Designing a minibinder against an Oenococcus oeni protein

The target was the DALR anticodon-binding domain-containing protein from Oenococcus oeni.

Target sequence: TGVTFVDEEACPIVSRLSAYPEMIKRAWQLREPSIVAKYLLSLARDFNSYYAHTKILVNNEKMQSRLSLVQGVCSVLKSGLNLLGVSAPNQM

Starting binder sequence: DDWRKKLKEGLKKGLPKEQSQKYIKKIESNPGASEDSPEIMDNAIVAIAFQYEFTKELLKKLLKKQ

Predicted starting complex, target first:
Amino acid sequence: TGVTFVDEEACPIVSRLSAYPEMIKRAWQLREPSIVAKYLLSLARDFNSYYAHTKILVNNEKMQSRLSLVQGVCSVLKSGLNLLGVSAPNQM
Amino acid sequence: DDWRKKLKEGLKKGLPKEQSQKYIKKIESNPGASEDSPEIMDNAIVAIAFQYEFTKELLKKLLKKQ
């Protein structure tokens, strides 16, 4: 019980992931694709900090929560790159 | 630039060497960019793409352990 969040260090990532729809709305309203890019960069930096301080691959009670977190980060990065029109030419 | 250094280190940790070197080379080709310049936007997109590839590989490892 009480392990629905992965680690205390994951809170910034969870918060940023939950803000993704509002960020998209703001980027659309302001017609500023840089808002999407800056958001995604911030997400990447948050995750790198978390990864640097967390033994993510340790098989314990937090493994399922970490899997969900990584799936979420992966989905948002993919979605954001598509919105920026970056299908990455070398990834087809 | 401090975020560039952190990005390069993260790429080396999270991707196969061939993929990370490709993206590190792109980052290095834009050495004069500020955070608010068009060159920073290009670097940010490259960094985001690397993080996406890294996150995909990490996800594979997590799924393999389950």
């Amino acid at each position: 019980t009480g392990v629905t969040f992965v680690d205390e260090e994951a809170c910034p990532i969870v918060s940023r992931l939950s803000a993704y729809p509002e960020m998209i709305k703001r980027a659309w309203q302001l017609r500023e694709p840089s808002i999407v890019a800056k958001y995604l960069l911030s997400l990447a930096r948050d995750f790198n900090s978390y990864y640097a301080h967390t033994k993510i691959l340790v098989n314990n009670e937090k493994m399922q929560s970490r899997l969900s977190l990584v799936q979420g980060v992966c989905s948002v990065l993919k979605s954001g790159l598509n919105l920026l029109g970056v299908s990455a030419p070398n990834q087809m | 630039d401090d975020w560039r250094k952190k990005l390069k280190e993260g790429l080396k940790k999270g991707l196969p060497k061939e993929q990370s070197q490709k993206y590190i080379k792109k980052i290095e080709s834009n050495p004069g960019a500020s955070e608010d310049s068009p060159e920073i936007m290009d670097n940010a997109i490259v960094a985001i793409a690397f993080q996406y590839e890294f996150t995909k590989e990490l996800l594979k490892k997590l799924l393999k352990k389950q």

All structures and binding effects described here were predicted by computation, and none is an experimental finding.

With Q51F+F54I engineered into the third helix of the starting binder, which served as the template, the target was predicted to find it an essentially unchanged partner. Binder Q51 had rested against target A44 and L77 and hydrogen-bonded to N48. Phenylalanine touched A44 and N48 but could not make that bond, and I54 lost the contact F54 had with target Y51. New contacts from binder K6 to target R45 and binder L58 to target V70 may have offset these losses. Neither substitution was kept.

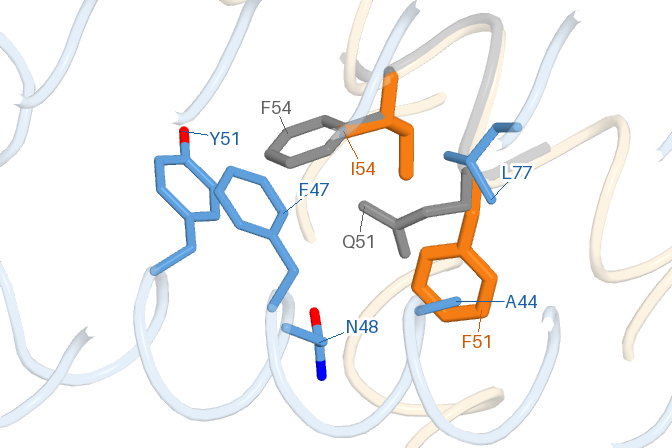
Q51F+F54I beside target A44, F47, N48, Y51 and L77, with old side chains in gray, new ones in orange and target residues in blue. Throughout, dashed lines are the polar contacts of just the one model drawn; the text follows the consensus of the predictions, so the two can differ.

Y52V, also in the third helix, seemed binding-neutral in the prediction and was not adopted. The tyrosine had spanned target C74, L77, K78 and L81, a largely nonpolar helical patch suited to a broad ring. The valine variant could not be placed reliably on the target, so its apparent tolerance of a smaller side chain had no structural explanation.

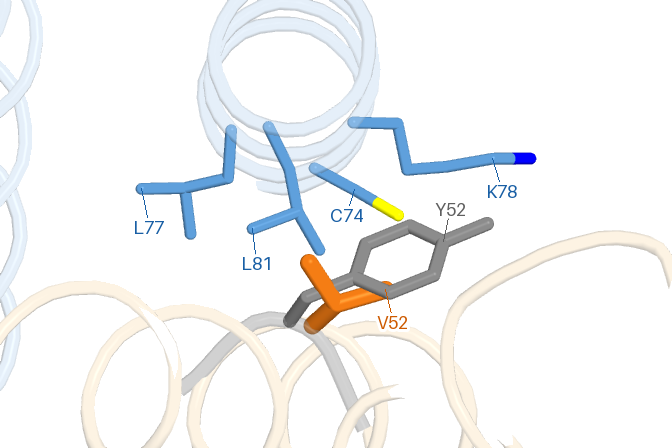
Y52V beside target C74, L77, K78 and L81.

With the template as the baseline, F54W kept predicted affinity about level. Binder F54 had touched target Y51, and the larger tryptophan reached target F47 as well. This aromatic site evidently had room for a bigger ring but offered no clear reward for it, and F54 stayed.

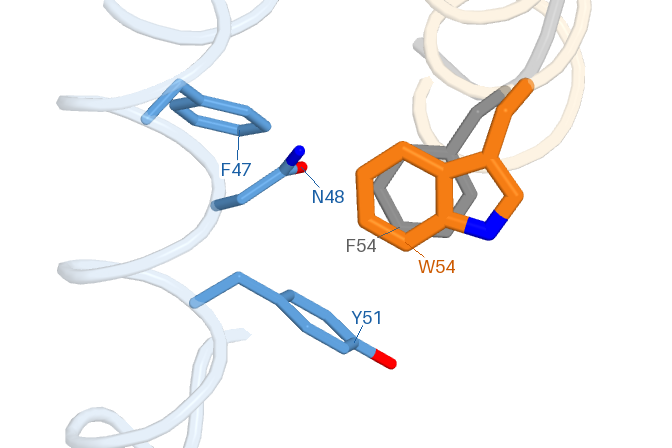
F54W beside target F47, N48 and Y51.

What I48V+Y52F did to computed binding was reduce it. In the template, third-helix I48 sat among target A37, L40, L41 and L81, a hydrophobic cluster. Valine shortened that side chain by one carbon, while phenylalanine removed the hydroxyl of binder Y52. Poorer filling of the cluster was a plausible cause, but the variant had no dependable bound structure and the two effects could not be separated. Both substitutions were dropped.

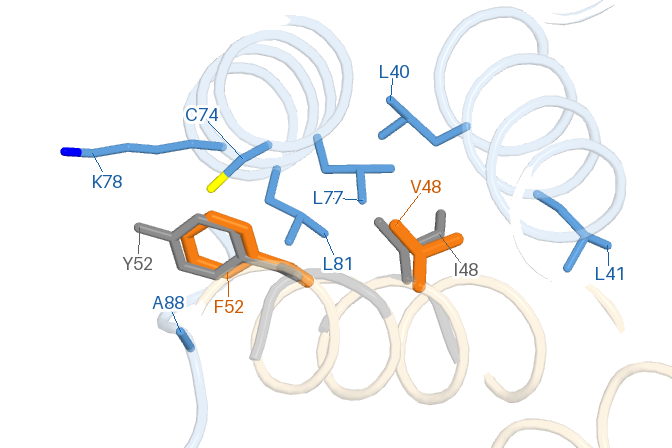
I48V+Y52F beside target L40, L41, C74, L77, K78 and L81.

With E53S included, the binder was expected to track the template closely. Although this position adjoined binder Y52 in the third helix, neither glutamate nor serine made a lasting contact with the target, which probably explained why removing the charge mattered so little. The template was retained.

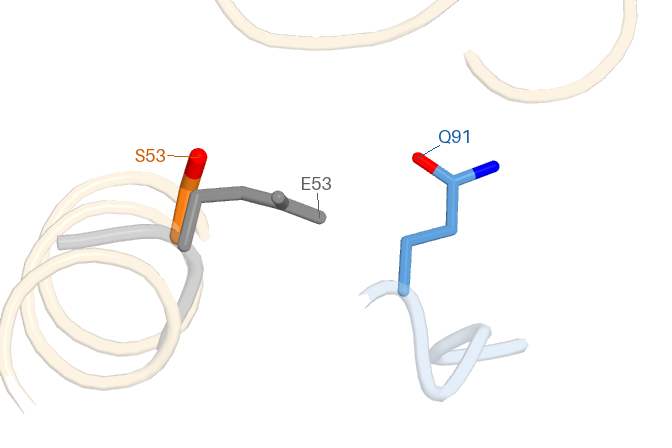
E53S shown with target Q91.

Following Q51A+L63R, the modelled complex was about equally stable. Alanine gave up the hydrogen bond to target N48 and only grazed target A44 and L77. Near the end of the third helix, arginine exchanged leucine's contact with target L67 for a hydrogen bond to target Q71. Binder T55, L58 and L59 also gained contacts with target F47, V70 and C74, respectively. Gains and losses may have cancelled, and the template did not change.

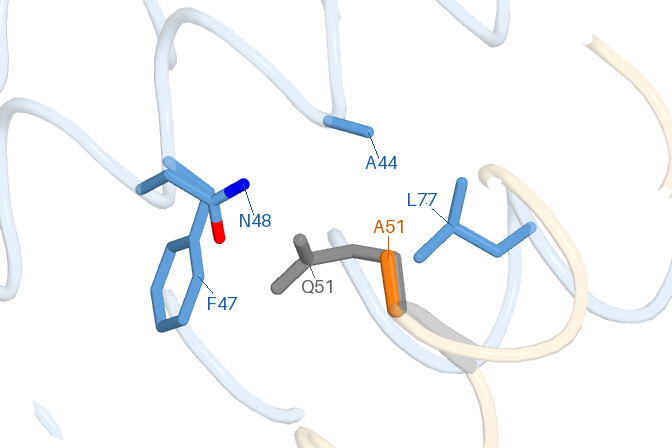
Q51A beside target A44, F47, N48 and L77.

Engineering L58E+K65V into the third helix gave the target a looser predicted partner, and the pair was set aside. Binder L58 had nestled among target F47, Y51, I56 and L57, while K65 lay against target L57 and M63. Burying a carboxylate among nonpolar groups is costly, which made L58E a likely contributor. However, the variant's placement was uncertain, and K65V was not tested alone.

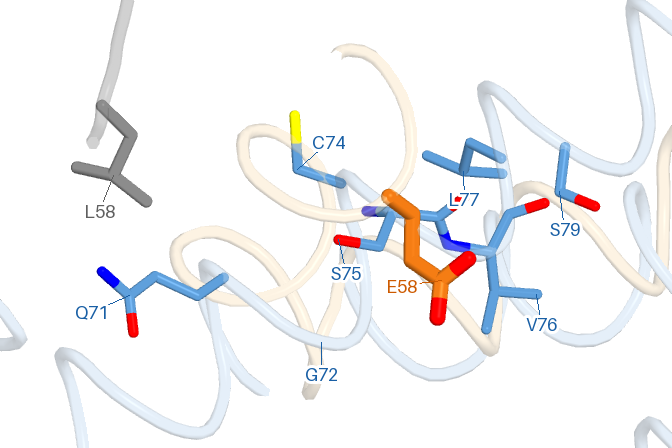
L58E, with the variant laid onto the earlier design's pose, shown with target Q71, G72, C74, S75, V76, L77 and S79.

I48R+K65E appeared to hurt computed binding and was also discarded. Arginine brought a long, charged side chain to the position facing target A37, L40, L41 and L81, and glutamate reversed the charge next to target L57 and M63. A mismatch with the hydrophobic cluster seemed likely, though no trustworthy bound arrangement emerged to show what either substitution did.

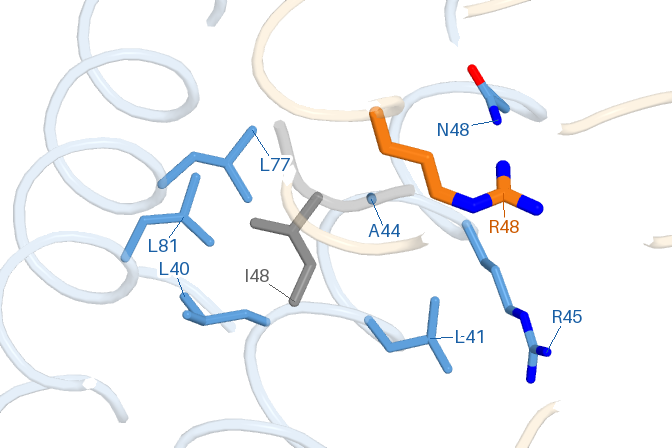
I48R beside target L40, L41, A44, R45, N48, L77 and L81.

Against the same template, I48L+Y52R lowered predicted affinity. Leucine preserved the hydrophobicity of binder I48 but changed its branching, while arginine replaced an aromatic ring with a positive charge near target K78. Either poor fit or repulsion could have contributed, but the binding geometry was unresolved. Each variant that altered I48 had fared worse, always with a second substitution, and isoleucine remained.

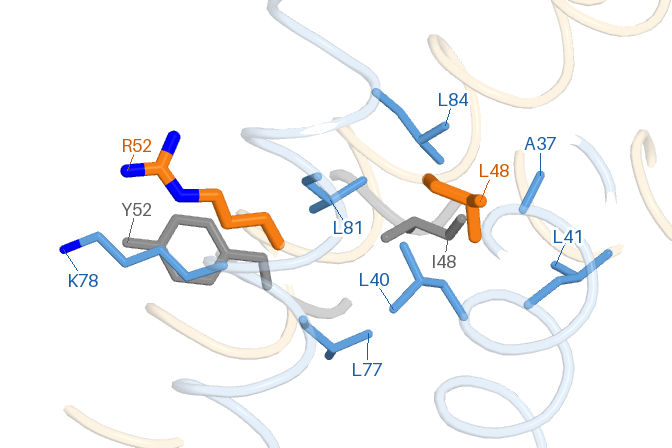
I48L+Y52R beside target A37, L40, L41, L77, K78, L81 and L84.

The effect of I27V+Q51A on modelled binding was to improve it greatly. In the binder's second helix, I27 had made no steady contact, whereas V27 met target L41. Binder A51 still touched target A44 but lost L77 and the hydrogen bond to N48. More of the second helix joined in, with binder K17 against target Y51 and binder I24 against target L41 and A44. The smaller side chains may have let this helix settle onto the target. Q51A had brought no gain alongside L63R, but I27V was never tried alone, so the credit belonged to the pair. This variant became the template.

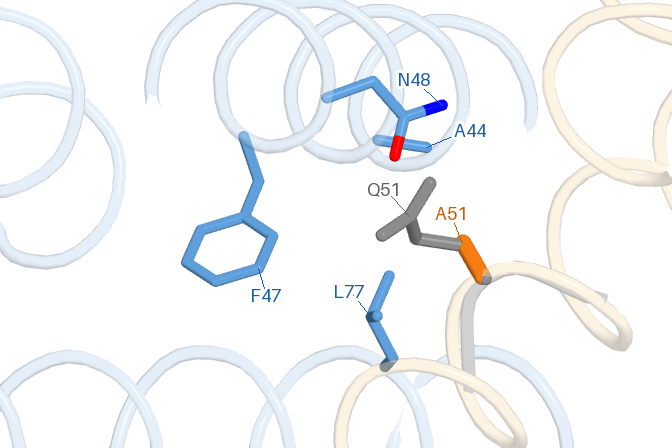
Q51A shown with target A44, F47, N48 and L77.

With Y52L+L59V included, the binder was predicted to underperform the new template by a wide margin. Binder Y52 had covered the patch around target L77 and L81, and L59, two helical turns along, had met target V70 and Q71. Both replacements were hydrophobic but smaller, so they may have left gaps, although no reliable structure showed this. The earlier neutral result for Y52V cautioned against blaming the lost ring alone. Neither substitution was carried forward.

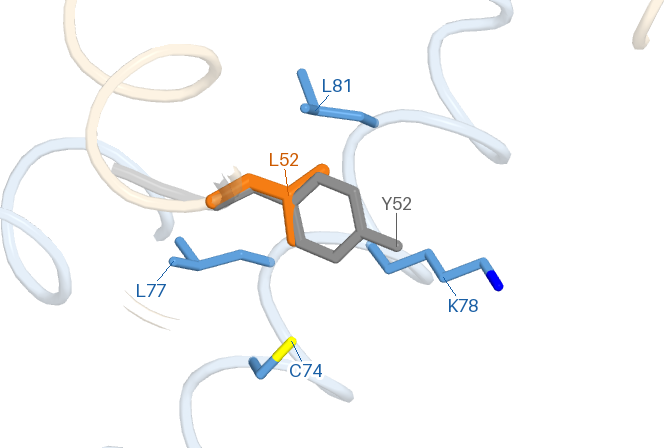
Y52L beside target C74, L77, K78 and L81.

After W3V+K61I, the computed complex was less stable, and the template stood. Binder W3, in the first helix, had brushed target G85, and valine lost that slight contact. In the third helix, I61 touched target L57 just as lysine had. These small differences did not explain the result, though removing a large tryptophan might have disturbed the binder's own packing.

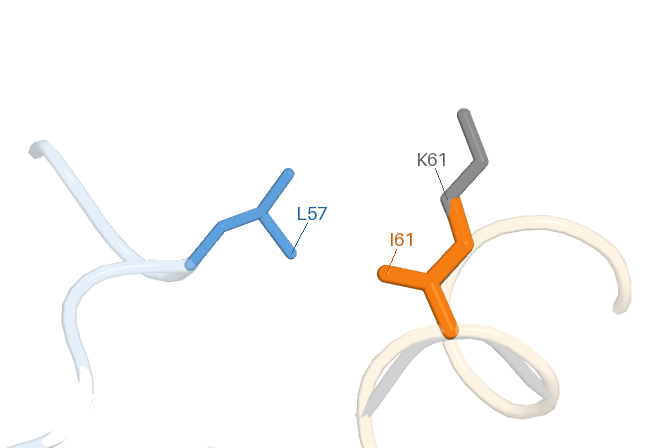
K61I beside target L57.

When A44E+A51K was built into the third helix, the target was expected to find the binder a far looser partner. Binder A44 had lightly touched target L41, and binder A51 had lain against target A44. Long, charged side chains probably suited these close nonpolar approaches poorly, but the variant could not be positioned with confidence. Both alanines were retained.

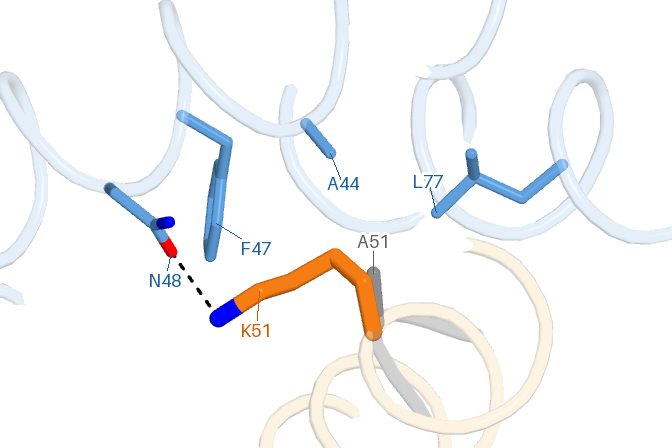
A51K beside target A44, F47, N48 and L77.

Y52S+L59D seemed to hurt predicted binding severely and was rejected. Serine offered little to cover target C74, L77, K78 and L81, and aspartate put a charge where leucine had met target V70 and Q71. Loss of nonpolar surface at both sites was a reasonable inference, although the bound arrangement was too uncertain to confirm it.

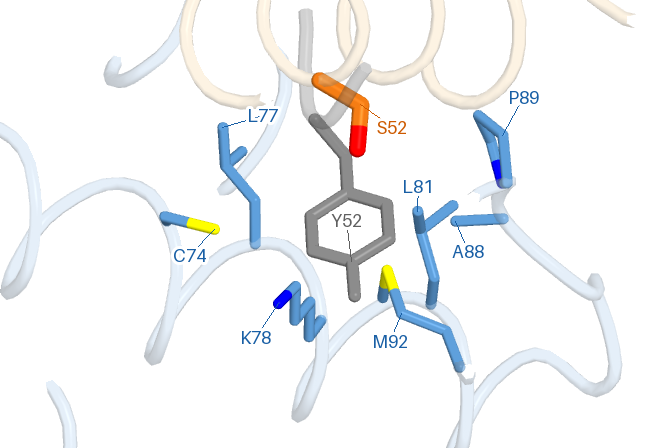
Y52S beside target C74, L77, K78, L81, A88, P89 and M92.

Relative to the template, A49I+L63F sharply lowered computed affinity. Both third-helix positions kept their partners, target L81 for I49 and target L67 for F63. The losses lay in the second helix, where binder K17 left target Y51 and binder I24 left target L41 and A44. Added bulk on one helix may have kept its neighbour from seating, and the variant was not kept.

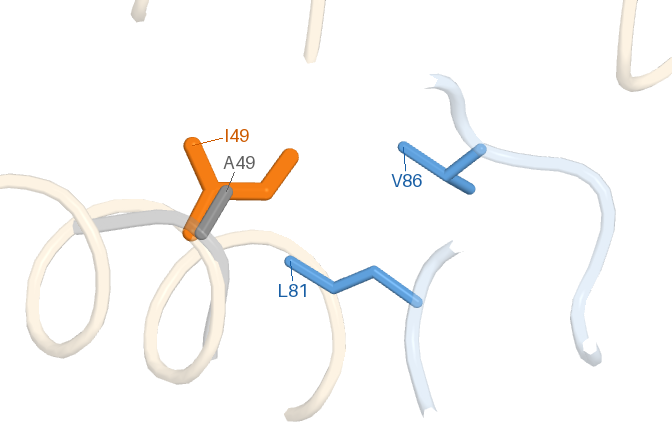
A49I beside target L81 and V86.

What L59Y did to predicted binding was reduce it greatly. The tyrosine touched target L67 and Q71 in place of V70 and Q71, and the binder shifted. Binder K56 gained a contact with target C74, and binder K65 a backbone hydrogen bond with target N59, but the same K17 and I24 contacts were lost again. This single substitution suggested that the site could not take a large ring without displacing the second helix. L59 stayed.

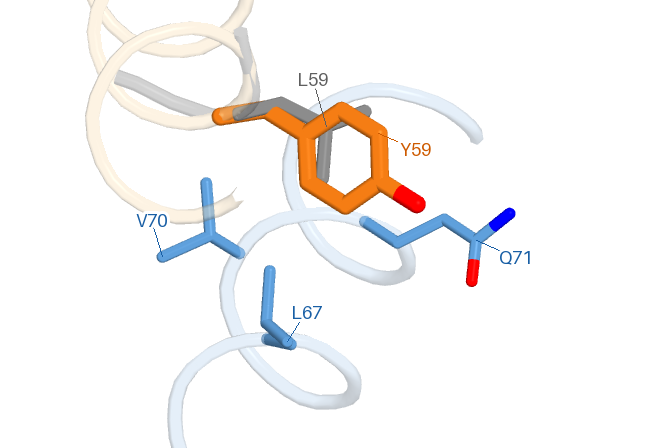
L59Y beside target L67, V70 and Q71.

Carrying L59R, the binder was expected to fall far short of the template, which was again retained. No dependable placement was found, but a long, charged side chain was plausibly a poor replacement for leucine against target V70. Together with the valine, aspartate and tyrosine variants, this suggested that both the shape and the hydrophobicity of L59 mattered.

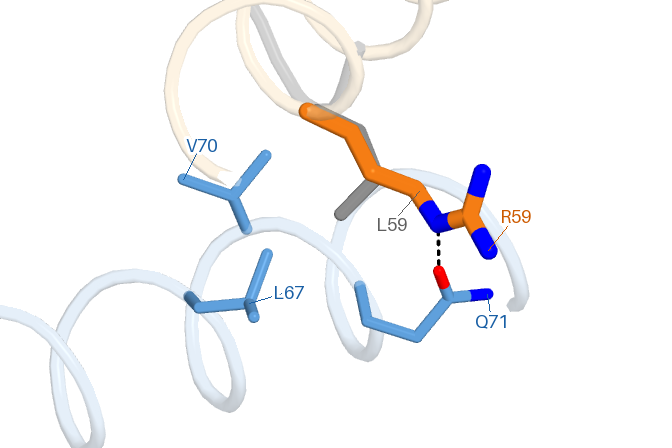
L59R beside target L67, V70 and Q71.

Following L7F+Q21L, the modelled complex was more stable. In the first helix, F7 just reached target M92, whereas L7 had no lasting contact. In the second, L21 lay against target N48, as glutamine had. Such modest contact changes did not fully explain the gain. Leucine's nonpolar surface and strong helix preference may have helped, as may the larger ring, but neither was isolated. Both substitutions entered the template.

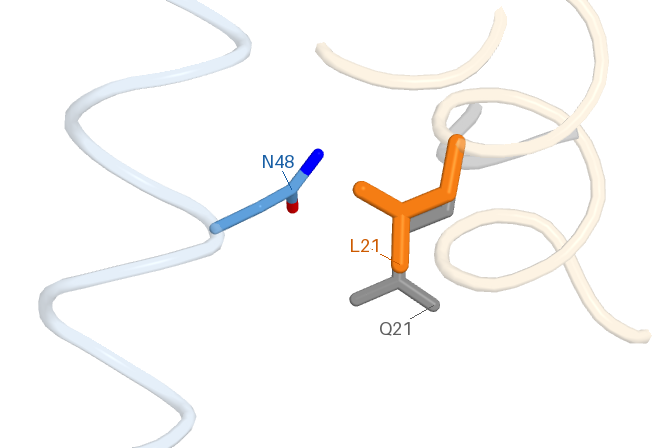
Q21L beside target N48.

With E35W engineered into that template, the target was predicted to find it a tighter partner. Binder E35, in the loop before the third helix, had formed a salt bridge with target K38. Tryptophan instead spread across target S34, A37, K38 and L41. Exposed salt bridges often contribute little because water competes for both charges, so covering this surface, including the lysine's hydrocarbon stem, was probably worth more. The substitution was kept.

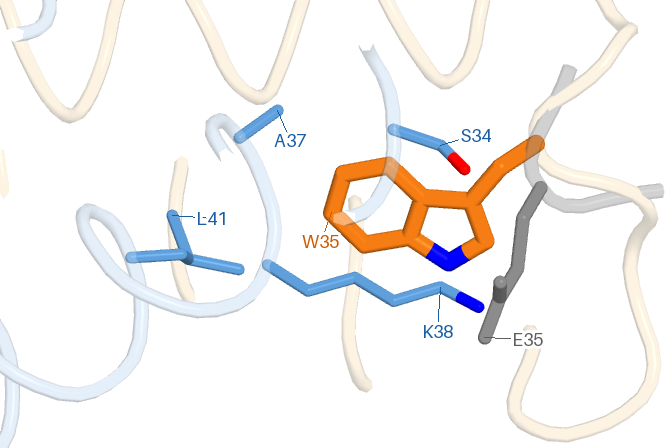
E35W beside target S34, A37, K38 and L41.

The best design overall carried L7F+Q21L+I27V+E35W+Q51A and was predicted to bind far better than the starting binder, with a confidently modelled interface.

Final binder sequence: DDWRKKFKEGLKKGLPKEQSLKYIKKVESNPGASWDSPEIMDNAIVAIAFAYEFTKELLKKLLKKQ

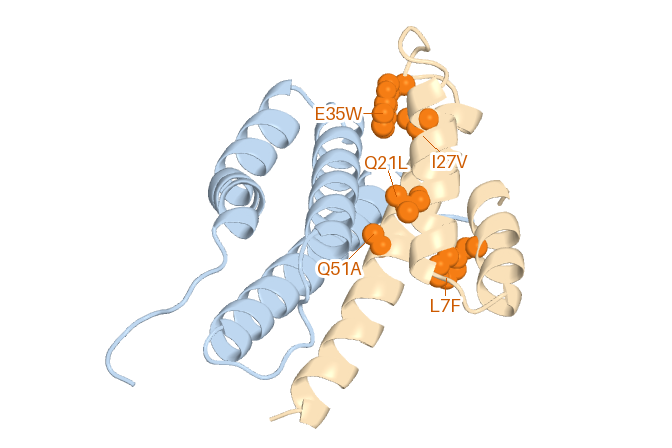
The whole final complex, with the target in pale blue, the binder in pale orange and side chains that differ from the start as orange spheres.

For this target, the predictions favored a largely hydrophobic third helix as the core of the interface. Binder I48 occupied the cluster of target A37, L40, L41 and L81, and binder L58 met target F47, Y51, I56 and L57. Binder L59, the preference best supported by single substitutions, lay against target V70 and Q71, with binder L62 and L63 extending the strip to target L67. Aromatic Y52 and F54 added coverage, although each could be replaced in the starting binder with little predicted effect.

The predictions also favored V27 with a small A51, a pairing that brought the second helix against target L41, A44 and Y51. In the final model, binder E28 on that helix formed a salt bridge with target R45. Further computed gains came from F7 with L21, and from a broad aromatic side chain at binder position 35. The changes to avoid, mostly inferred from paired substitutions, were charges at binder positions 44, 48, 51, 52, 58 and 59, reshaping I48 or L59, and extra third-helix bulk that cost the second helix its contacts.